Q: How does a nanobody grip a site where helices rich in polar side chains lie beside a strand that mixes greasy and charged ones?

A: It has to cover the nonpolar patches while giving any buried polar group a partner. Here the site belongs to a DUF5615 family PIN-like protein from Actinomycetota. All structures and binding effects are computed, and none has been tested experimentally.

Q: The target sequence is: MRLLLDANLSPRVAESLRDAGFDAVHVSDLDLLTASDDEIFDRAAEDGLVVVTADSDFGALLTMRRTKSPSVVHLRHVAELVAEVHTDLLVANLPQIAENLNRGAIVSLSPTRLAIRDLPIG

The starting nanobody is: QVQLVESGGGVVQPGRSLRLSCAASGSISSTYNMGWYRQAPGKQRELVASIRSSDGTTNYADSVKGRFTISRDNSKNTMYLQMNSLKPEDTAVYYCYAMVLGDKSPNRQIFRNYWGQGTQVTVSS

Predicted structure:
């Protein structure tokens, strides 16, 4: 499982995930910092990446595409929280949902709960 | 509601063993996954081991494979972590974790996450 963190998450979160043993990159690492959501999805689908984001627009995009990829992890209710909290949330939950993400899923993740939908949706 | 209480932590010498227990209270019959995480000072919390309720499938961090064994006794609502050949690098607070299935529909599963308060394991020469 390789993670692609969207621009609305700090590059420091990707660094901390790598320190924790995850395969993670930030859109800035791929020269995608100003890329559209569609461009990010296309790159993630091509390279087999799981998109990690705090932006709700990706759910609508997955509905329209009706594809099995890319998988998406939505961090919810975290917009005003710091990078350390984002990292902690991901580290605590990603191992438990790795199988779902490898098969194709959208996962909504908050501090106390998570919701999983298998792709395709729509 | 599910409450998780860890026990079995302590201070031991390298090469020794400890067995951690996680006793669950409340309704645990709908657990999906259970597991152990650990966090050393200044480090990120990491998965140590997990066990799936439906078929007993286990998963281990590479750093503990061959030394640690996760198991579960459903009749006692208790999960265990047998930790053998302990190293100083295993020093951490160990947390019990449960992922409990709430709502399910054809397209969506909703889970609640529960954490214990942690038990300290210290491996020192």
């Amino acid at each position: 499982m390789r993670l692609l963190l969207d621009a609305n998450l700090s590059p420091r979160v990707a660094e901390s995930l790598r320190d924790a043993g995850f395969d993670a990159v930030h859109v800035s690492d791929l020269d995608l910092l100003t890329a559209s959501d569609d461009e990010i999805f296309d790159r993630a689908a091509e390279d087999g990446l799981v998109v990690v984001t705090a932006d709700s627009d990706f759910g609508a995009l997955l509905t329209m595409r009706r594809t099995k990829s890319p998988s998406v992890v939505h961090l919810r209710h975290v917009a005003e929280l710091v990078a350390e909290v984002h990292t902690d949330l991901l580290v605590a939950n990603l191992p438990q949902i790795a199988e779902n993400l490898n098969r194709g899923a959208i996962v909504s993740l908050s501090p106390t709960r998570l919701a999983i939908r298998d792709l395709p949706i729509g | 509601q599910v409450q998780l209480v860890e026990s079995g932590g302590g201070v031991v010498q390298p090469g020794r063993s400890l067995r951690l227990s996680c006793a669950a209270s409340g309704s645990i019959s709908s657990t999906y996954n259970m597991g152990w995480y650990r966090q050393a000072p200044g480090k990120q919390r990491e998965l140590v081991a997990s066990i799936r309720s439906s078929d007993g499938t286990t998963n281990y961090a590479d750093s503990v494979k061959g030394r640690f064994t996760i198991s579960r006794d459903n009749s006692k609502n208790t999960m265990y972590l047998q930790m053998n050949s302990l190293k100083p690098e295993d020093t951490a607070v160990y947390y019990c974790y449960a992922m409990v299935l709430g709502d399910k529909s054809p397209n969506r599963q909703i889970f609640r996450n529960y954490w214990g308060q942690g038990t300290q394991v210290t491996v020192s020469s």

Numbering is sequential along each chain, with no antibody scheme. Taking that nanobody as the first reference, how do R108->E, Q109->R and F111->Y rate together?

A: Beneficial, by prediction, so this mutant becomes the reference. All three lie in CDR3, along the target's strand. R109 keeps a backbone hydrogen bond to target I116 and adds a salt bridge to D118. E108 removes a positive charge beside target R117, while Y111 preserves the contacts with target L114 and I116. Better charge matching may explain the gain, though no swap is isolated.

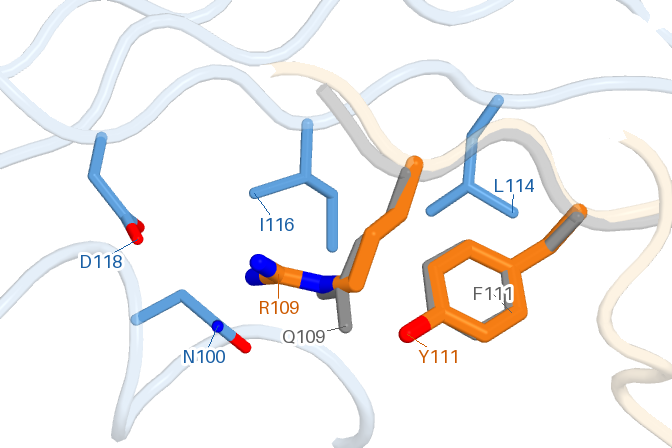
F111->Y and Q109->R near target L114, I116 and D118, with old side chains gray, new ones orange and target residues blue. In every panel, a dashed line is a polar contact in that particular model; only those that persist from model to model count as bonds in the text.

Q: Does affinity rise or fall with Y97->H, N107->G and R109->P in CDR3?

A: Predicted affinity falls sharply, with no reliable docking. Y97 had rested against target Q96. Proline lacks a backbone NH and could disrupt pairing with target I116.

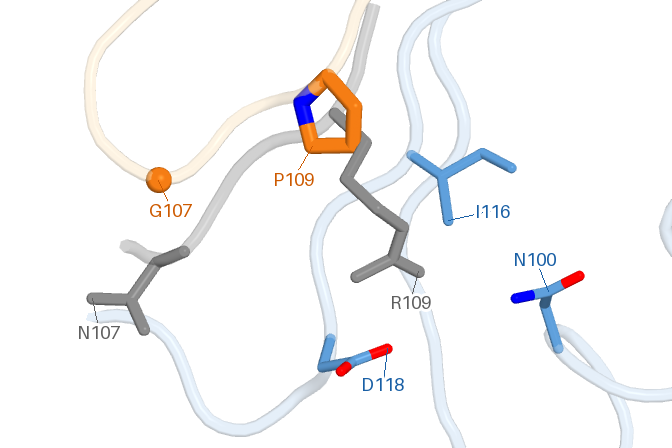
R109->P and N107->G near target I116 and D118.

Q: Could R52->K, R109->A and N113->W boost binding?

A: No, modelled binding drops steeply and the placement is uncertain. CDR2's R52 had a salt bridge to target E99, and CDR3's N113 a hydrogen bond to target N93. Tryptophan may be too bulky there, and alanine cannot pair with target D118.

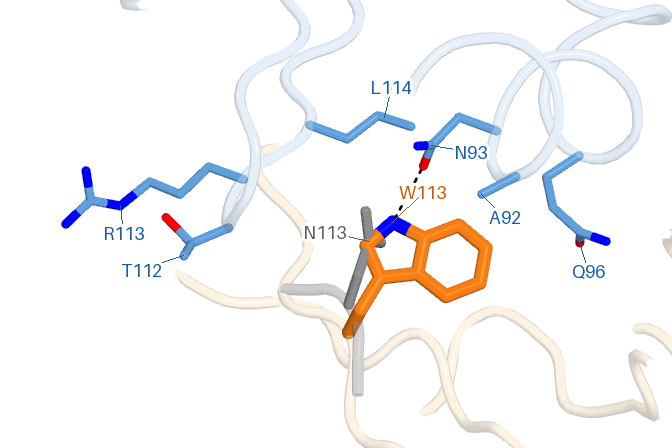
N113->W near target N93, T112 and R113.

Q: Could M99->K, P106->G and I110->V in CDR3 weaken the interaction?

A: Yes, greatly, the prediction says. Yet K99 stays against target L114, reaches Q96 and hydrogen-bonds to N93, while the other two positions have little or no target contact. The contacts don't explain the loss.

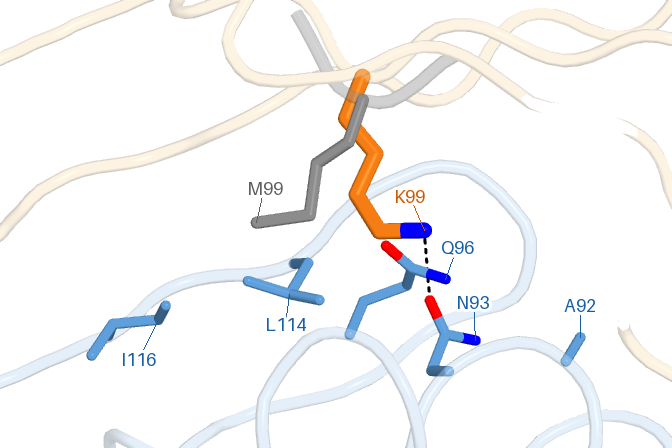
M99->K near target N93, Q96 and L114.

Q: What do Y97->R, E108->D and Y111->W do to affinity?

A: They lower it substantially in the model, which finds no dependable pose. Arginine replaces the ring against target Q96, and the larger tryptophan may fit poorly against target L114 and I116.

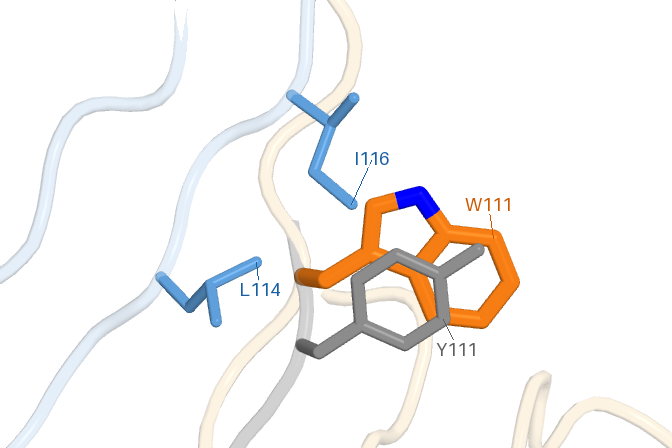
Y111->W beside target L114 and I116.

Q: With M99->Q, R112->D and N113->I in CDR3, would the complex be more or less stable?

A: Less stable, as computed. D112 turns repulsion from target R113 into a salt bridge, and Q99 still touches target L114. But I113 cannot hydrogen-bond to target N93, binder Y37 loses its bond to target Q96, and Y111 leaves target I116. Those losses may outweigh the new charge pair.

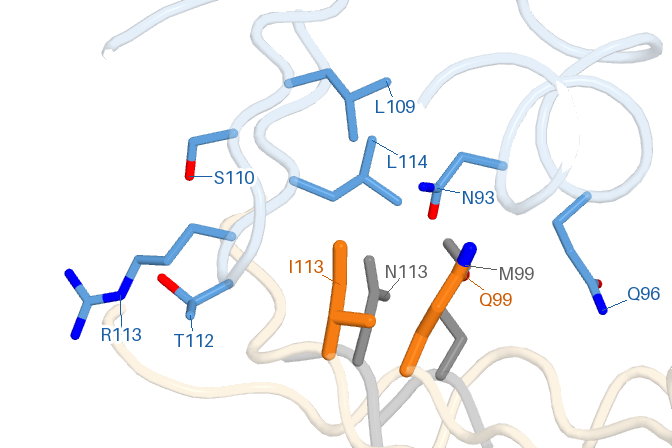
N113->I and M99->Q near target N93, R113 and L114.

Q: How do R52->W, R109->K and N113->Y rate?

A: Very harmful, by prediction, with no trustworthy pose. Lysine keeps its charge, but rings replace the binder's partners for target E99 and N93, plausibly crowding those polar spots.

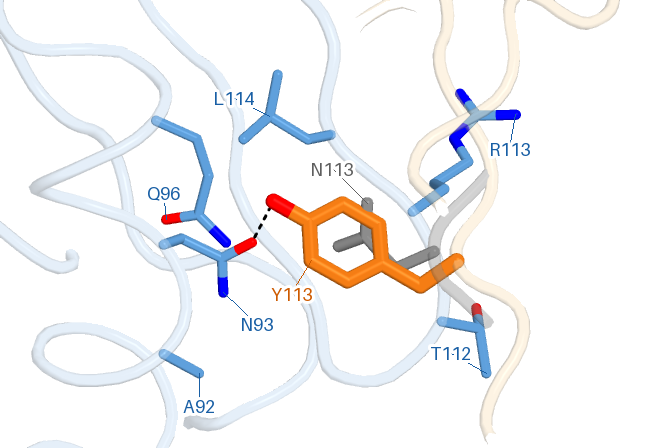
N113->Y near target N93, T112 and R113.

Q: Is affinity gained or lost with Y97->G, N107->L and Y111->D?

A: Much of the predicted affinity is lost, and docking is unresolved. Two contacting rings disappear, and aspartate would bring charge against nonpolar target L114 and I116, probably a costly burial.

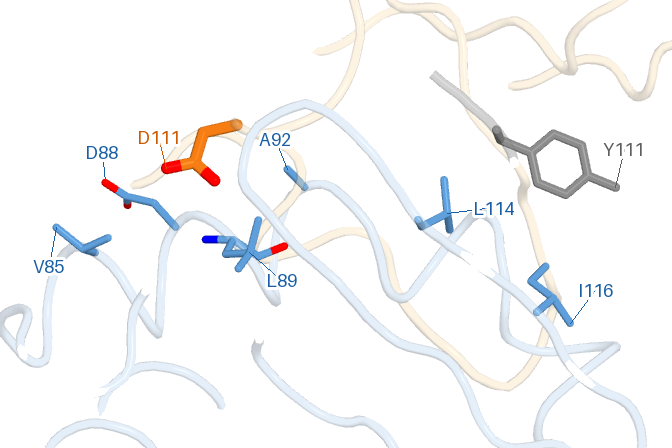
Y111->D, laid onto the earlier design's pose, near target D88, L114 and I116.

Q: Could Y97->W, R109->N and Y111->W strengthen binding?

A: No, it is expected to weaken greatly, and no convincing complex emerges. Asparagine cannot form the salt bridge to target D118, and both enlarged rings may be hard to accommodate.

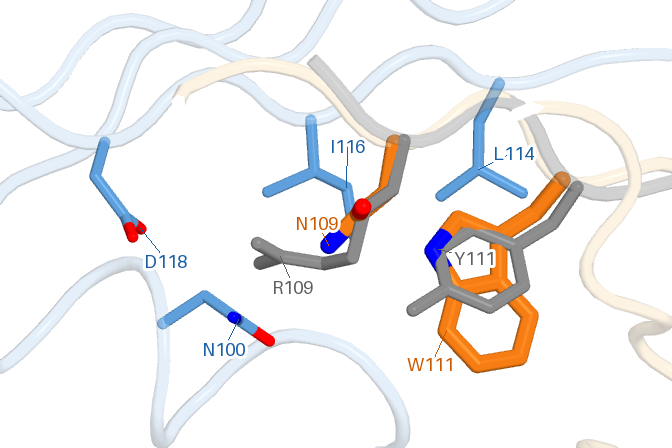
Y111->W and R109->N near target L114, I116 and D118.

Q: Might N33->L, R109->K and Y111->I loosen the complex?

A: Yes, severely in the prediction, leaving the pose in doubt. CDR1's N33 only grazed target Q96. Branched isoleucine may cover target L114 and I116 less well than a flat ring.

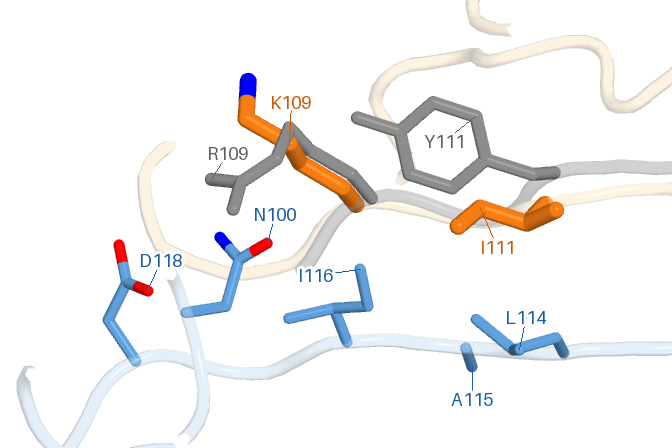
Y111->I and R109->K near target L114, I116 and D118.

Q: What happens to affinity with Y32->F, M99->K and G102->V?

A: Predicted affinity rises greatly, making this mutant the reference. In CDR1, Y32 had no steady contact, whereas F32 nestles against target Q96, I97, L114 and I116. Shedding the hydroxyl plausibly lets the ring enter this largely greasy patch. The binder shifts: framework Y37 loses target A92 and Q96, while L47 meets target A92, and S50 and R52 engage target Q96.

K99 still touches target L114, and V102 makes no lasting contact. F32 is the likeliest contributor, especially as K99 also appeared in a losing mutant, but it is not tested alone.

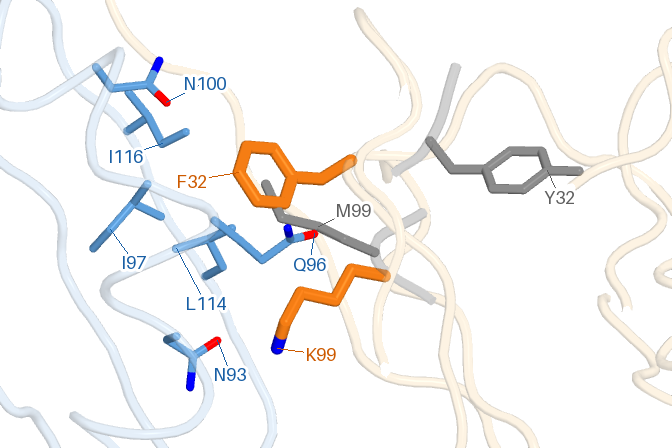
Y32->F and M99->K near target Q96, I97, L114 and I116.

Q: Would F32->L, N33->T and N107->R make the complex more or less stable?

A: Far less stable, as modelled. L32 retains only target L114, suggesting that it underfills the patch. T33 trades a hydrogen bond to target Q96 for simple contact, and CDR2 loses bonds to that residue. R107 remains peripheral.

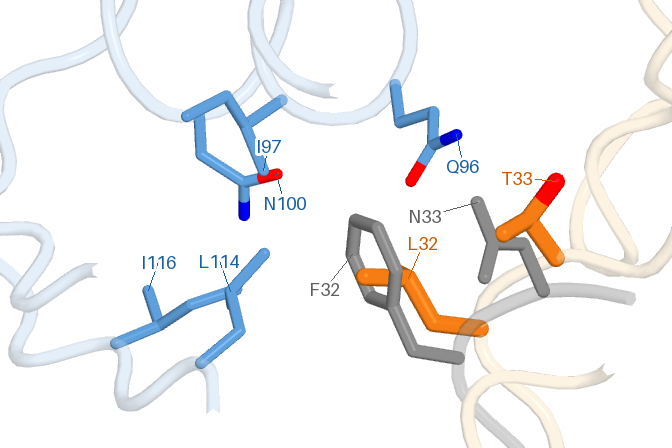
F32->L and N33->T near target Q96, I97 and L114.

Q: How would you rate R52->E, R109->K and N113->L?

A: Strongly harmful, by prediction. E52 gives up arginine's hold on target Q96, perhaps repelled by target E99. K109 and L113 keep their backbone bonds, but the bond to target P111 goes, and the binder shifts, pulling F32 off target Q96, I97 and L114.

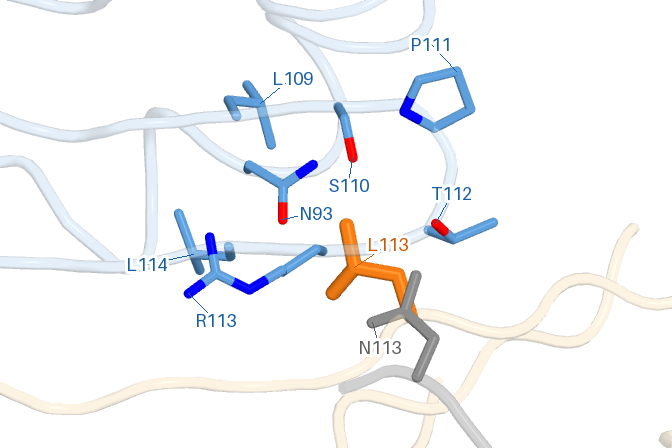
N113->L near target P111, T112 and R113.

Q: Do R52->Q, T57->N and E108->F gain or lose affinity?

A: They lose a great deal in the model. F108 touches more of the target's strand, but in CDR2, Q52 keeps only a bond to target Q96's backbone and N57 loses contact. Extra strand coverage apparently cannot offset a looser hold on the helix.

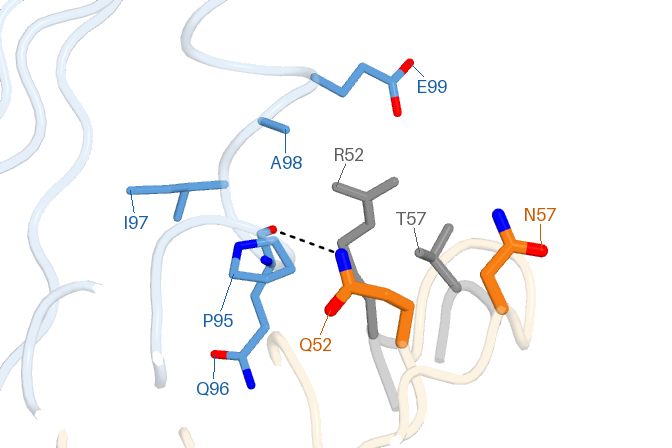
R52->Q and T57->N near target P95, Q96 and E99.

Q: Could N33->A, D103->S and N113->I improve binding?

A: No, computed binding is much weaker. A33 and I113 cannot make the side-chain hydrogen bonds to target Q96 and P111, and CDR2's grip on Q96 slackens too. Position 103 stays clear of the target, so the lost polar contacts seem the likelier cause.

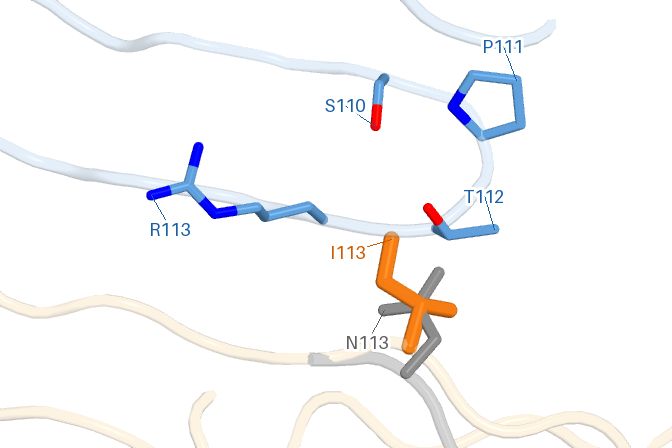
N113->I near target P111, T112 and R113.

Q: Could S50->D, R52->N and Y111->W weaken binding?

A: Yes, a large loss is predicted, with no credible pose. S50 and R52 both lay against target Q96, and adding an acid while removing arginine may clash with nearby target E99. Tryptophan may also crowd target L114.

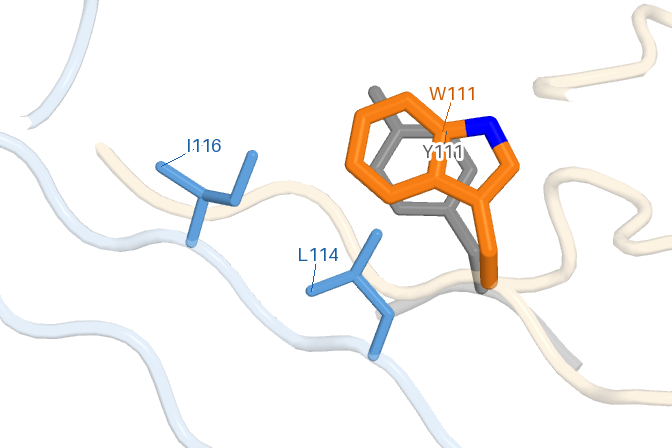
Y111->W next to target L114 and I116.

Q: What do F32->I, R52->H and K99->F do to affinity?

A: They lower predicted affinity. The pose shifts, and neither I32 nor H52 holds the target. F99 contacts target Q96 instead of L114, and binder Y37 regains target A92 and Q96, apparently too little compensation.

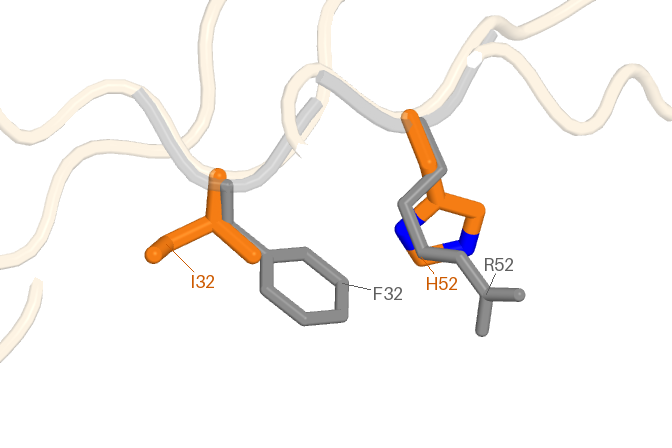
F32->I and R52->H, with the old binder laid onto the new pose and no target residue close enough to draw.

Q: Which design comes out best overall?

A: The one carrying Y32->F, M99->K, G102->V, R108->E, Q109->R and F111->Y. Its interface is confidently modelled, and its predicted binding far exceeds that of the start.

Its sequence is: QVQLVESGGGVVQPGRSLRLSCAASGSISSTFNMGWYRQAPGKQRELVASIRSSDGTTNYADSVKGRFTISRDNSKNTMYLQMNSLKPEDTAVYYCYAKVLVDKSPNERIYRNYWGQGTQVTVSS

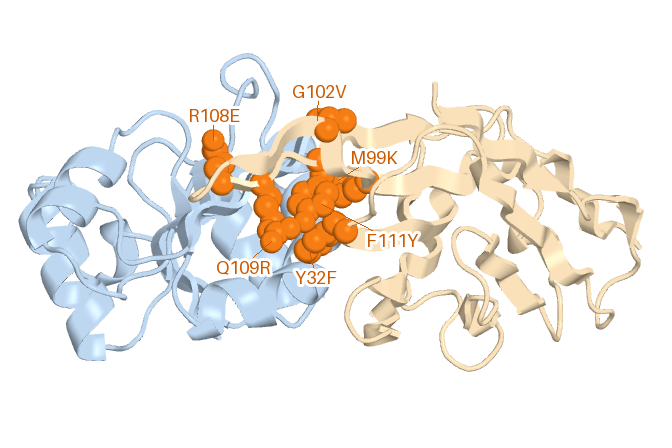
The final complex, with target pale blue, binder pale orange and side chains that differ from the start as orange spheres.

Q: What does this target want from a binder?

A: The predictions favor a hold on both helix and strand. Phenylalanine at binder position 32 bridges them, covering target Q96, I97, L114 and I116. Polar N33, S50, R52 and T57 surround target Q96. In CDR3, R109, Y111 and N113 pair backbone to backbone with target I116, L114 and T112, with glutamate at 108 beside target R117.

They disfavor aliphatic replacements for F32, losing arginine at 52 or 109, hydrophobic residues at 33 or 113, replacing Y97, and tryptophan, isoleucine or aspartate at 111. Because the swaps always come in groups, each single-position preference remains an inference.